A nanobody against UPF0434 protein YM304_28480

The starting design is a nanobody (VHH) that sits against UPF0434 protein YM304_28480, from Actinomycetota, mainly through CDR2 and CDR3. All structures and outcomes here are computed, so each change in binding is a prediction rather than a measurement.

Target, possibly one domain of the protein: MTLSADLLSILACPDDHGPLYYIESESVLYNPRLTRTYAVRDGIPVMLIDEATTVDAAEHDRLMQIVESDGIAPTFAD

Starting design: QVQLVESGGGSVQAGGSLRLSCAASGSTSSIKSAGWFRQAPGKEREGVAALLVLIAAPYYADSVKGRFTVSLDNAKNTVYLQMNSLKPEDTALYYCAASLELRRIRGKESEFDYWGQGTQVTVSA

Structure prediction before any mutation:
Amino acid sequence: MTLSADLLSILACPDDHGPLYYIESESVLYNPRLTRTYAVRDGIPVMLIDEATTVDAAEHDRLMQIVESDGIAPTFAD
Amino acid sequence: QVQLVESGGGSVQAGGSLRLSCAASGSTSSIKSAGWFRQAPGKEREGVAALLVLIAAPYYADSVKGRFTVSLDNAKNTVYLQMNSLKPEDTALYYCAASLELRRIRGKESEFDYWGQGTQVTVSA
């Protein structure tokens, strides 16, 4: 199962309320501002702060390289 | 058409807990989001907590994060607000709200189309 485009277009970080990057190859919704991943399991995002993972600078750079190379747009523009 | 009926309001002392319920009826399968607003005397109504129903993705206002929990019971068509560690500033009329359209939840009244009549919560010092 994958996230529908309609649902994806309105997903926000539950903490800062800003846009996320859906990195499908990594099965995460990524917040580059807080360097935080939210897991997507079987197309169902786990949008809970307590279950999120904060990544270090090296992992941030790796994820943002995927975003750039795959042309991933944020869930919404703000 | 959707009808929303709140219950569970009351008076408690600071530090106490209450659980609000919002029972939905009518075209409930069409509900895309549901949540809670509150209005204190002399203030504008503000968003408190809400859910995107399909994935149970929550929204919380900064003032209630860590103290309030919004949840959904699909079998009962009921949205709950568990309120813990209540403070006098949480005193307000609490409204249930719902939308039949998929919208980003920013805690704004314009995001919701259907409203209950409200249930009073009073927190004394």

Numbering is sequential along each chain, with no antibody scheme. The binder's L52, I55 and L102 gather around the target's helical residues D6, L7 and I10, with I55 also reaching P45. Binder A57 and P58 rest on target M47, and Y59 on target H17. Salt bridges join binder K65 to target D15 and binder R104 to target D78. Every swap is in the binder, and each trial is compared with the baseline, the best design so far.

Trial 1 makes S33Q in CDR1 and L52I in CDR2, and scores above the starting design, becoming the baseline. L52 touched target I10, whereas I52 covers L7 too. Q33 brushes I10, where serine had no lasting contact, and binder L102 leaves I10. Isoleucine may fit this hydrophobic patch better, but neither swap is tested alone.

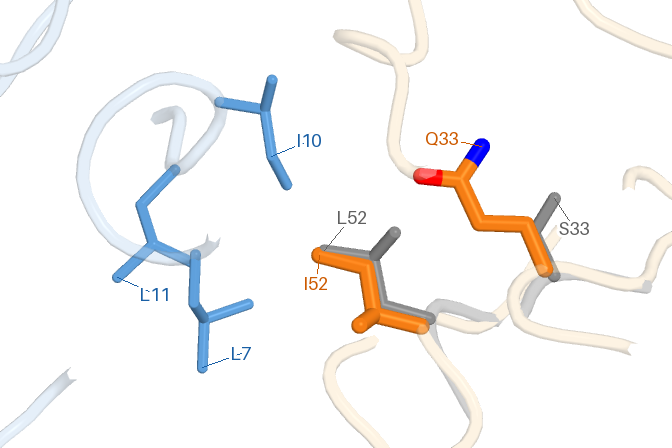
L52I and S33Q near target L7, I10 and L11, with old side chains gray, new ones orange and target residues blue. In every panel, a dashed line is a polar contact in that particular model; the description keeps to bonds found in a majority of the models.

Trial 2, R104F in CDR3, scores far below the baseline. Arginine lay against target I10 and F76 while pairing with D78, and the variant cannot be placed reliably. Phenylalanine is hydrophobic enough for the first role, but probably suffers from having no charge for the second.

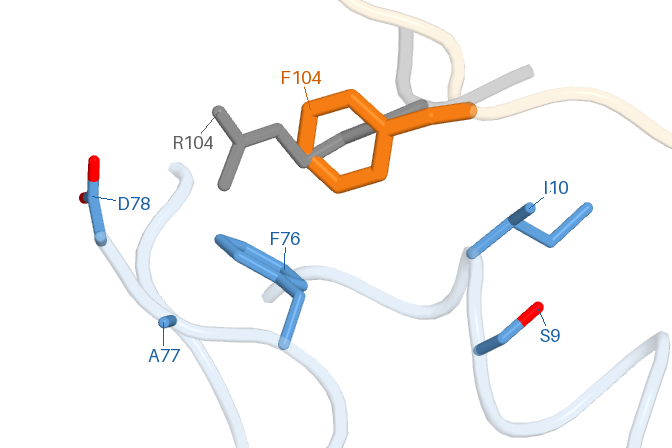
R104F beside target I10, F76 and D78.

In trial 3, L100V scores about level with the baseline and is not kept. Neither side chain at this CDR3 position stays in contact with the target, which plausibly makes the shortening unimportant.

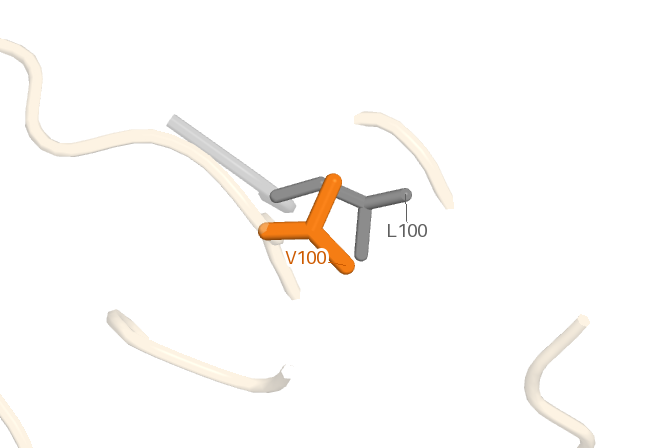
L100V, with no target residue close enough to draw.

With I52T, trial 4 scores far below the baseline. Isoleucine sat firmly on target L7 and I10, which threonine only grazes. Threonine is similarly branched but smaller and polar, so this patch appears to need a full hydrophobic side chain.

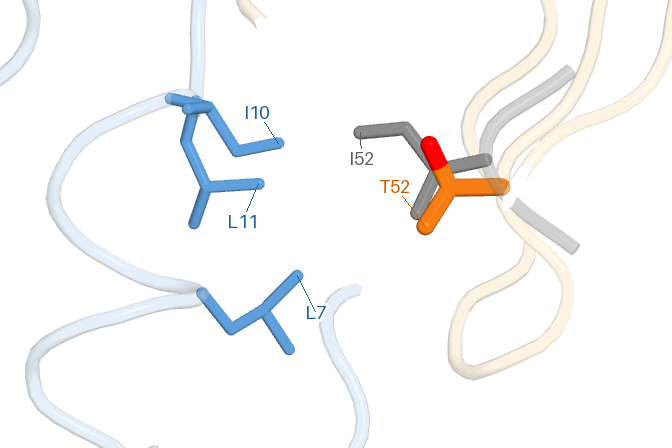
I52T beside target L7, I10 and L11.

Trial 5 tries Y59N in CDR2 and scores below the baseline. A hydrogen bond to target H17 replaces the ring's contact with it, and binder P58 slips off target M47. The new bond seemingly does not repay the lost aromatic surface.

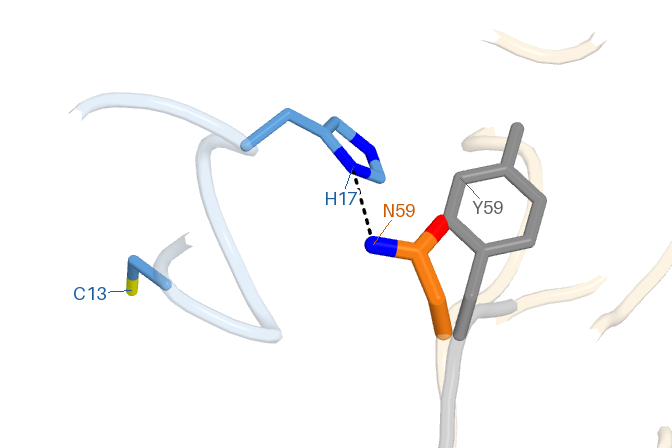
Y59N beside target C13 and H17.

P58K and Y59Q together, in trial 6, score far below the baseline. Proline had rested on target M47 and L48, and tyrosine on H17, while the variant has no dependable placement. Flexible polar side chains may suit these surfaces poorly, though the two effects cannot be separated.

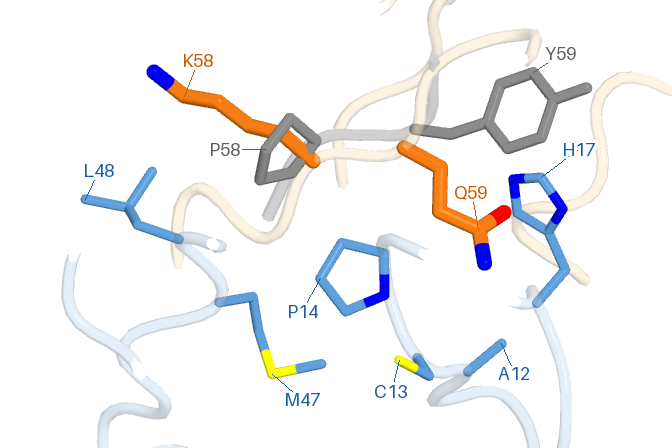
P58K and Y59Q near target P14, H17, M47 and L48.

Trial 7, R104P, scores below the baseline. Proline keeps target I10 and F76 but loses the salt bridge to D78. Binder R106 takes over that bridge and touches F76, which may explain why the drop is milder than with phenylalanine. Elsewhere, binder L102 shifts from target L7 to I10, and P58 leaves M47.

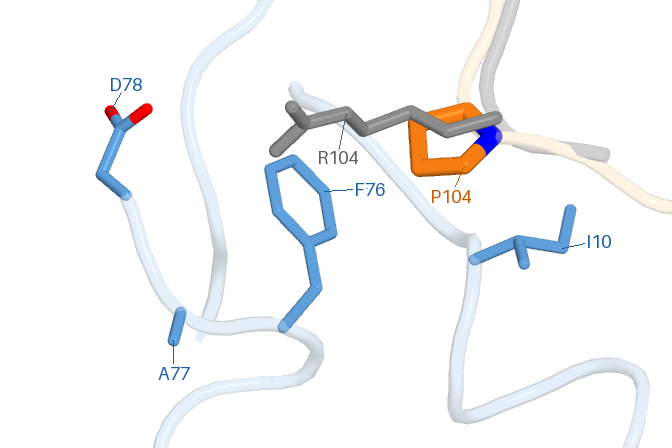
R104P beside target I10, F76 and D78.

Trial 8 combines P58L, Y59I and R104K, and scores far below the baseline. The old residues held target M47, L48, H17, I10, F76 and D78, and the new complex is too uncertain to interpret. Retaining hydrophobic character in CDR2 and positive charge in CDR3 is not enough in this combination.

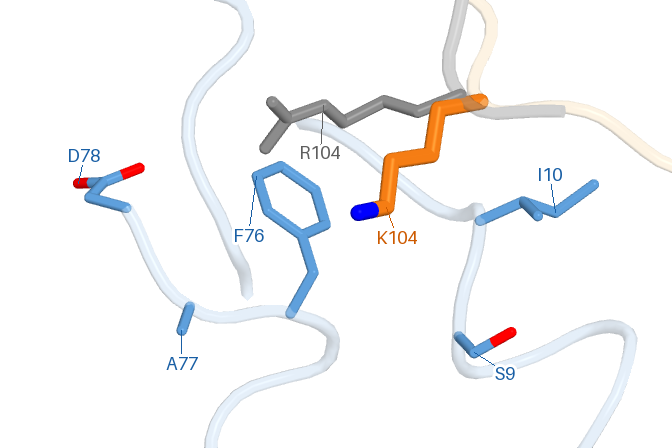
R104K beside target I10, F76 and D78.

R103Y, the CDR3 swap in trial 9, scores far below the baseline. Arginine only skimmed target I10, yet with tyrosine no convincing placement emerges. So light a contact does not explain the drop, and an effect on the loop's shape is one possibility.

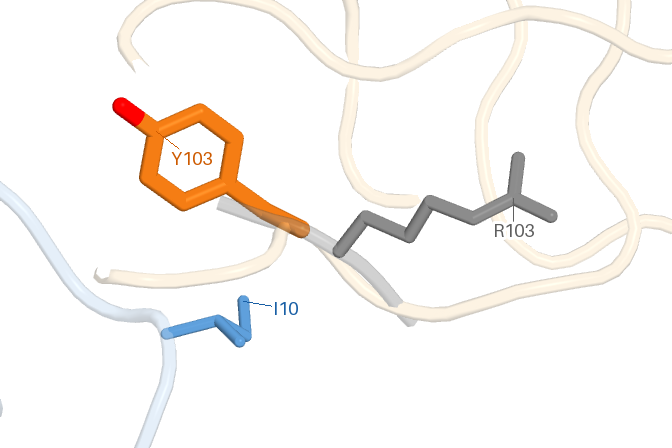
R103Y near target I10, with the variant laid onto the earlier design's pose.

In trial 10, Y59E with L102G scores far below the baseline. Tyrosine had met target H17, and leucine D6 and L7, but the variant's position is uncertain. Glutamate trades a ring for a charge and glycine removes a side chain altogether, so either could be responsible.

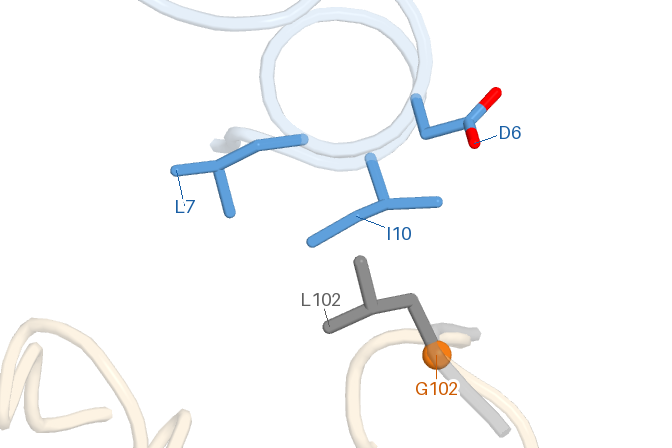
L102G near target D6, L7 and I10, with the variant laid onto the earlier design's pose.

Trial 11 brings L54I in CDR2 with G107F and K108L in CDR3, and scores above the baseline, so all are carried forward. None of the old residues held the target, and of the new ones only I54 does, at M1. Binder P58 leaves target M47, while Y59 moves from H17 onto A12 and P14 and hydrogen bonds to the A12 backbone. That new seat may help, but no single swap can be credited.

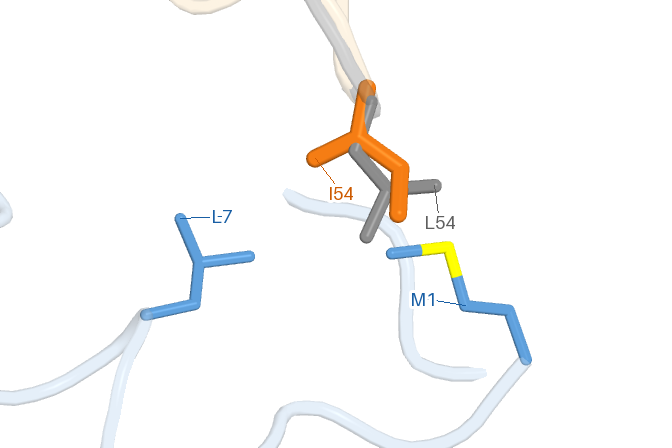
L54I beside target M1 and L7.

Trial 12, P58A, scores above the baseline and replaces it. Proline touched target L48, whereas alanine just grazes P14. The contacts do not explain the gain, though removing proline's rigid ring may let CDR2 settle more comfortably.

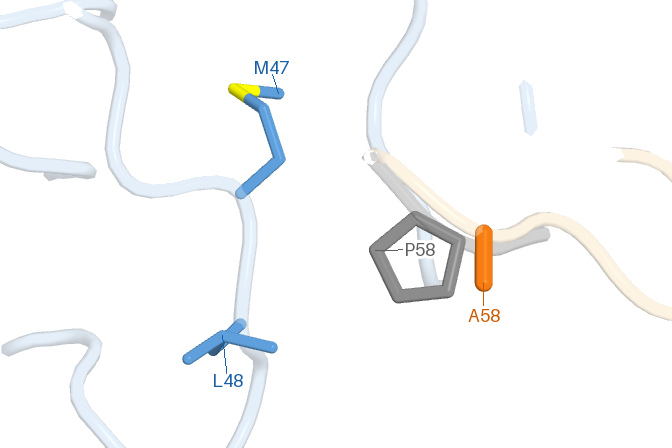
P58A near target M47 and L48.

I55T in CDR2 leaves trial 13 scoring far below the baseline. Isoleucine spanned target L7 and P45, and the threonine variant finds no trustworthy position. A shorter side chain bearing a hydroxyl is likely a poor match for these nonpolar neighbors.

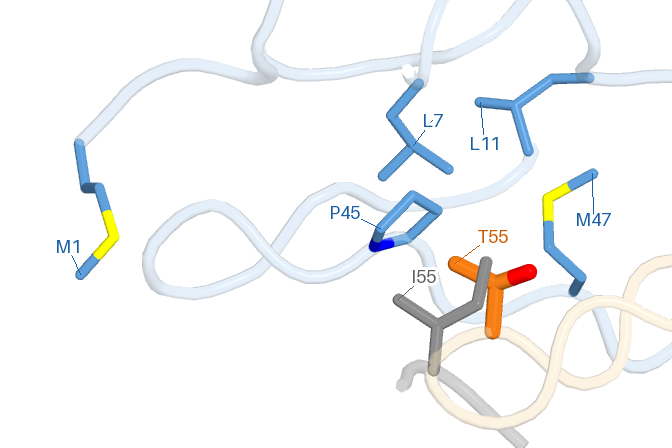
I55T among target L7, L11, P45 and M47.

Trial 14 tests I55V, which scores far below the baseline. Valine keeps target P45 but loses L7. Binder I52 also loses L7, I54 leaves M1, and the backbone hydrogen bond from binder Y60 to target H17 disappears. Since valine is nonpolar, size seems to matter here, with one methylene group supporting a wider arrangement.

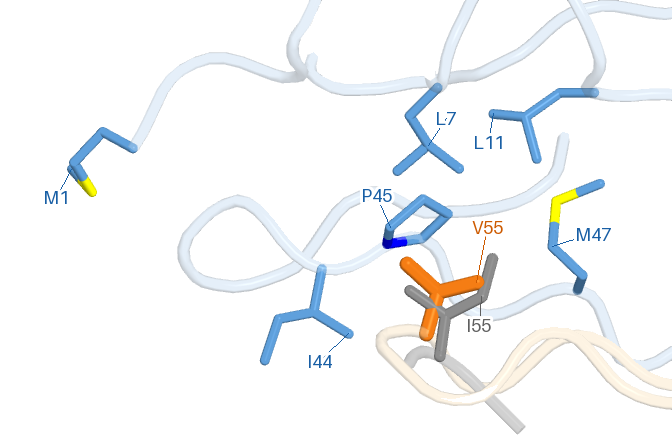
I55V among target L7, I44, P45 and M47.

In trial 15, L102I scores far below the baseline. This CDR3 side chain moves from target D6 and L7 to L7 and I10, and binder I52 loses L7. Binder I55 gains target I44, and A56 forms a backbone hydrogen bond with M47, without making up the loss. Branching closer to the backbone may disturb the fit against the helix.

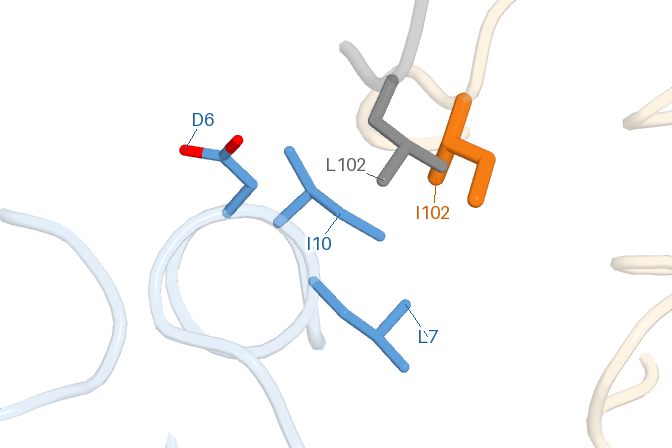
L102I beside target D6, L7 and I10.

L102Y, in trial 16, scores above the baseline and is kept. Tyrosine retains leucine's contacts with target D6 and L7 and adds I10. Its broad ring probably helps by covering the helical patch without giving up D6, as isoleucine did. Binder F107 now meets target H17, while I54 leaves M1.

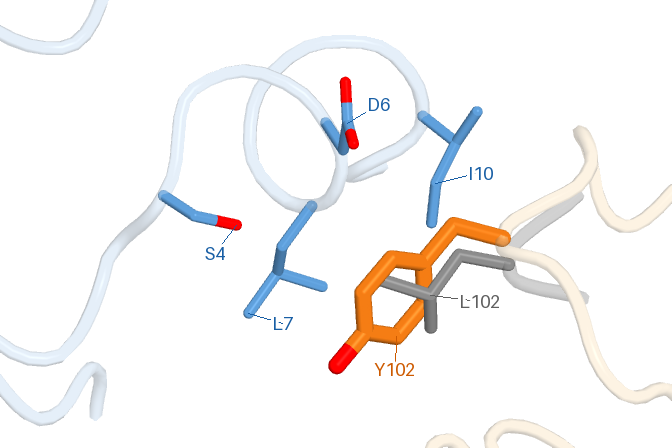
L102Y beside target S4, D6, L7 and I10.

Trial 17 pairs R103Q with F107L and scores far below the baseline. Glutamine skims target I10 as arginine did, but leucine only brushes H17, where phenylalanine made firm contact. Binder Y59 gains target C13 and H17, and K65 regains its salt bridge with D15. The lost ring may be the cost, although R103 also resisted replacement earlier.

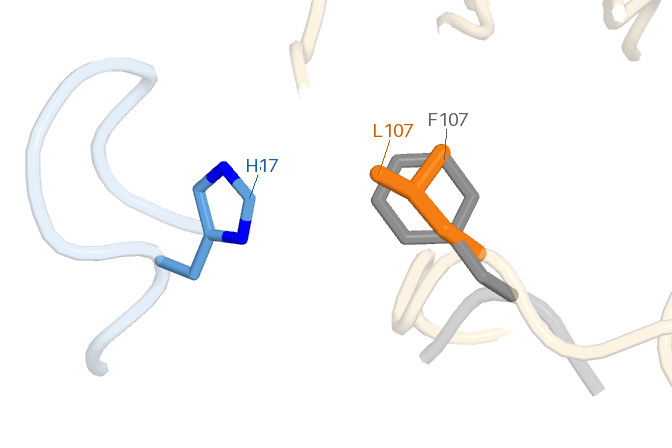
F107L beside target H17.

Y59F with R104K, in trial 18, scores far below the baseline. Phenylalanine stays on target A12 and P14 but lacks the hydroxyl for the A12 backbone hydrogen bond. Lysine keeps F76 and loses I10 and the D78 salt bridge, despite its charge. Either seemingly conservative swap could account for the drop.

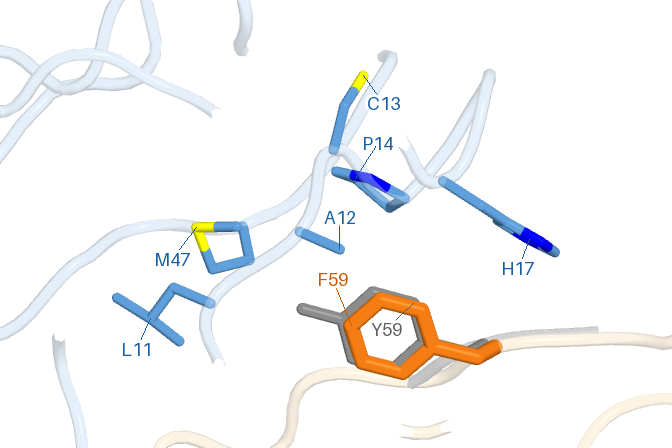
Y59F among target A12, C13, P14 and H17.

The best design comes from trial 16 and carries S33Q, L52I, L54I, P58A, L102Y, G107F and K108L. It scores far above the starting design, and its interface is predicted with confidence.

Final design: QVQLVESGGGSVQAGGSLRLSCAASGSTSSIKQAGWFRQAPGKEREGVAALIVIIAAAYYADSVKGRFTVSLDNAKNTVYLQMNSLKPEDTALYYCAASLEYRRIRFLESEFDYWGQGTQVTVSA

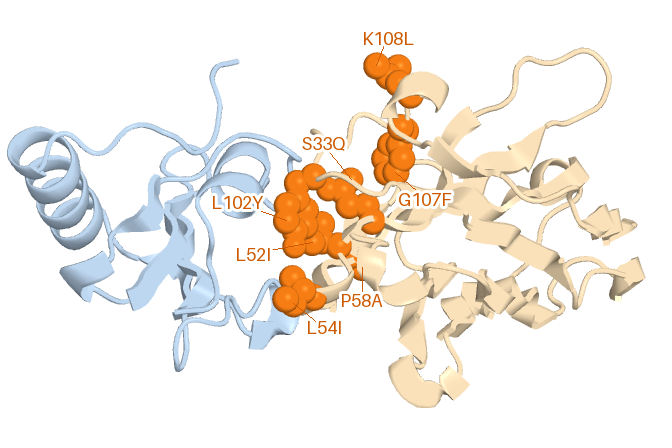
The whole final complex, with the target pale blue, the binder pale orange and side chains that differ from the start as orange spheres.

The predictions favor close hydrophobic coverage of the target's helical patch: isoleucine at binder position 52 against L7, isoleucine at 55 spanning L7 and P45, and tyrosine at 102 across D6, L7 and I10. They also favor arginine at 104, which combines contact with target I10 and F76 and a salt bridge to D78.

Along the target's A12 to H17 loop, the preferred design has tyrosine at 59, offering a ring and a hydrogen bond, and phenylalanine at 107 against H17, though the evidence for both comes partly or wholly from combined swaps. Binder Y60 and K65 add hydrogen bonds to target H17 and D15, A57 rests on M47, and alanine is preferred to proline at 58.

The predictions argue against threonine at 52, shorter side chains at 55, asparagine at 59, isoleucine at 102, and replacing R103 or R104. On this target, even a chemically similar side chain can carry a large predicted cost when it changes reach or branching at the interface.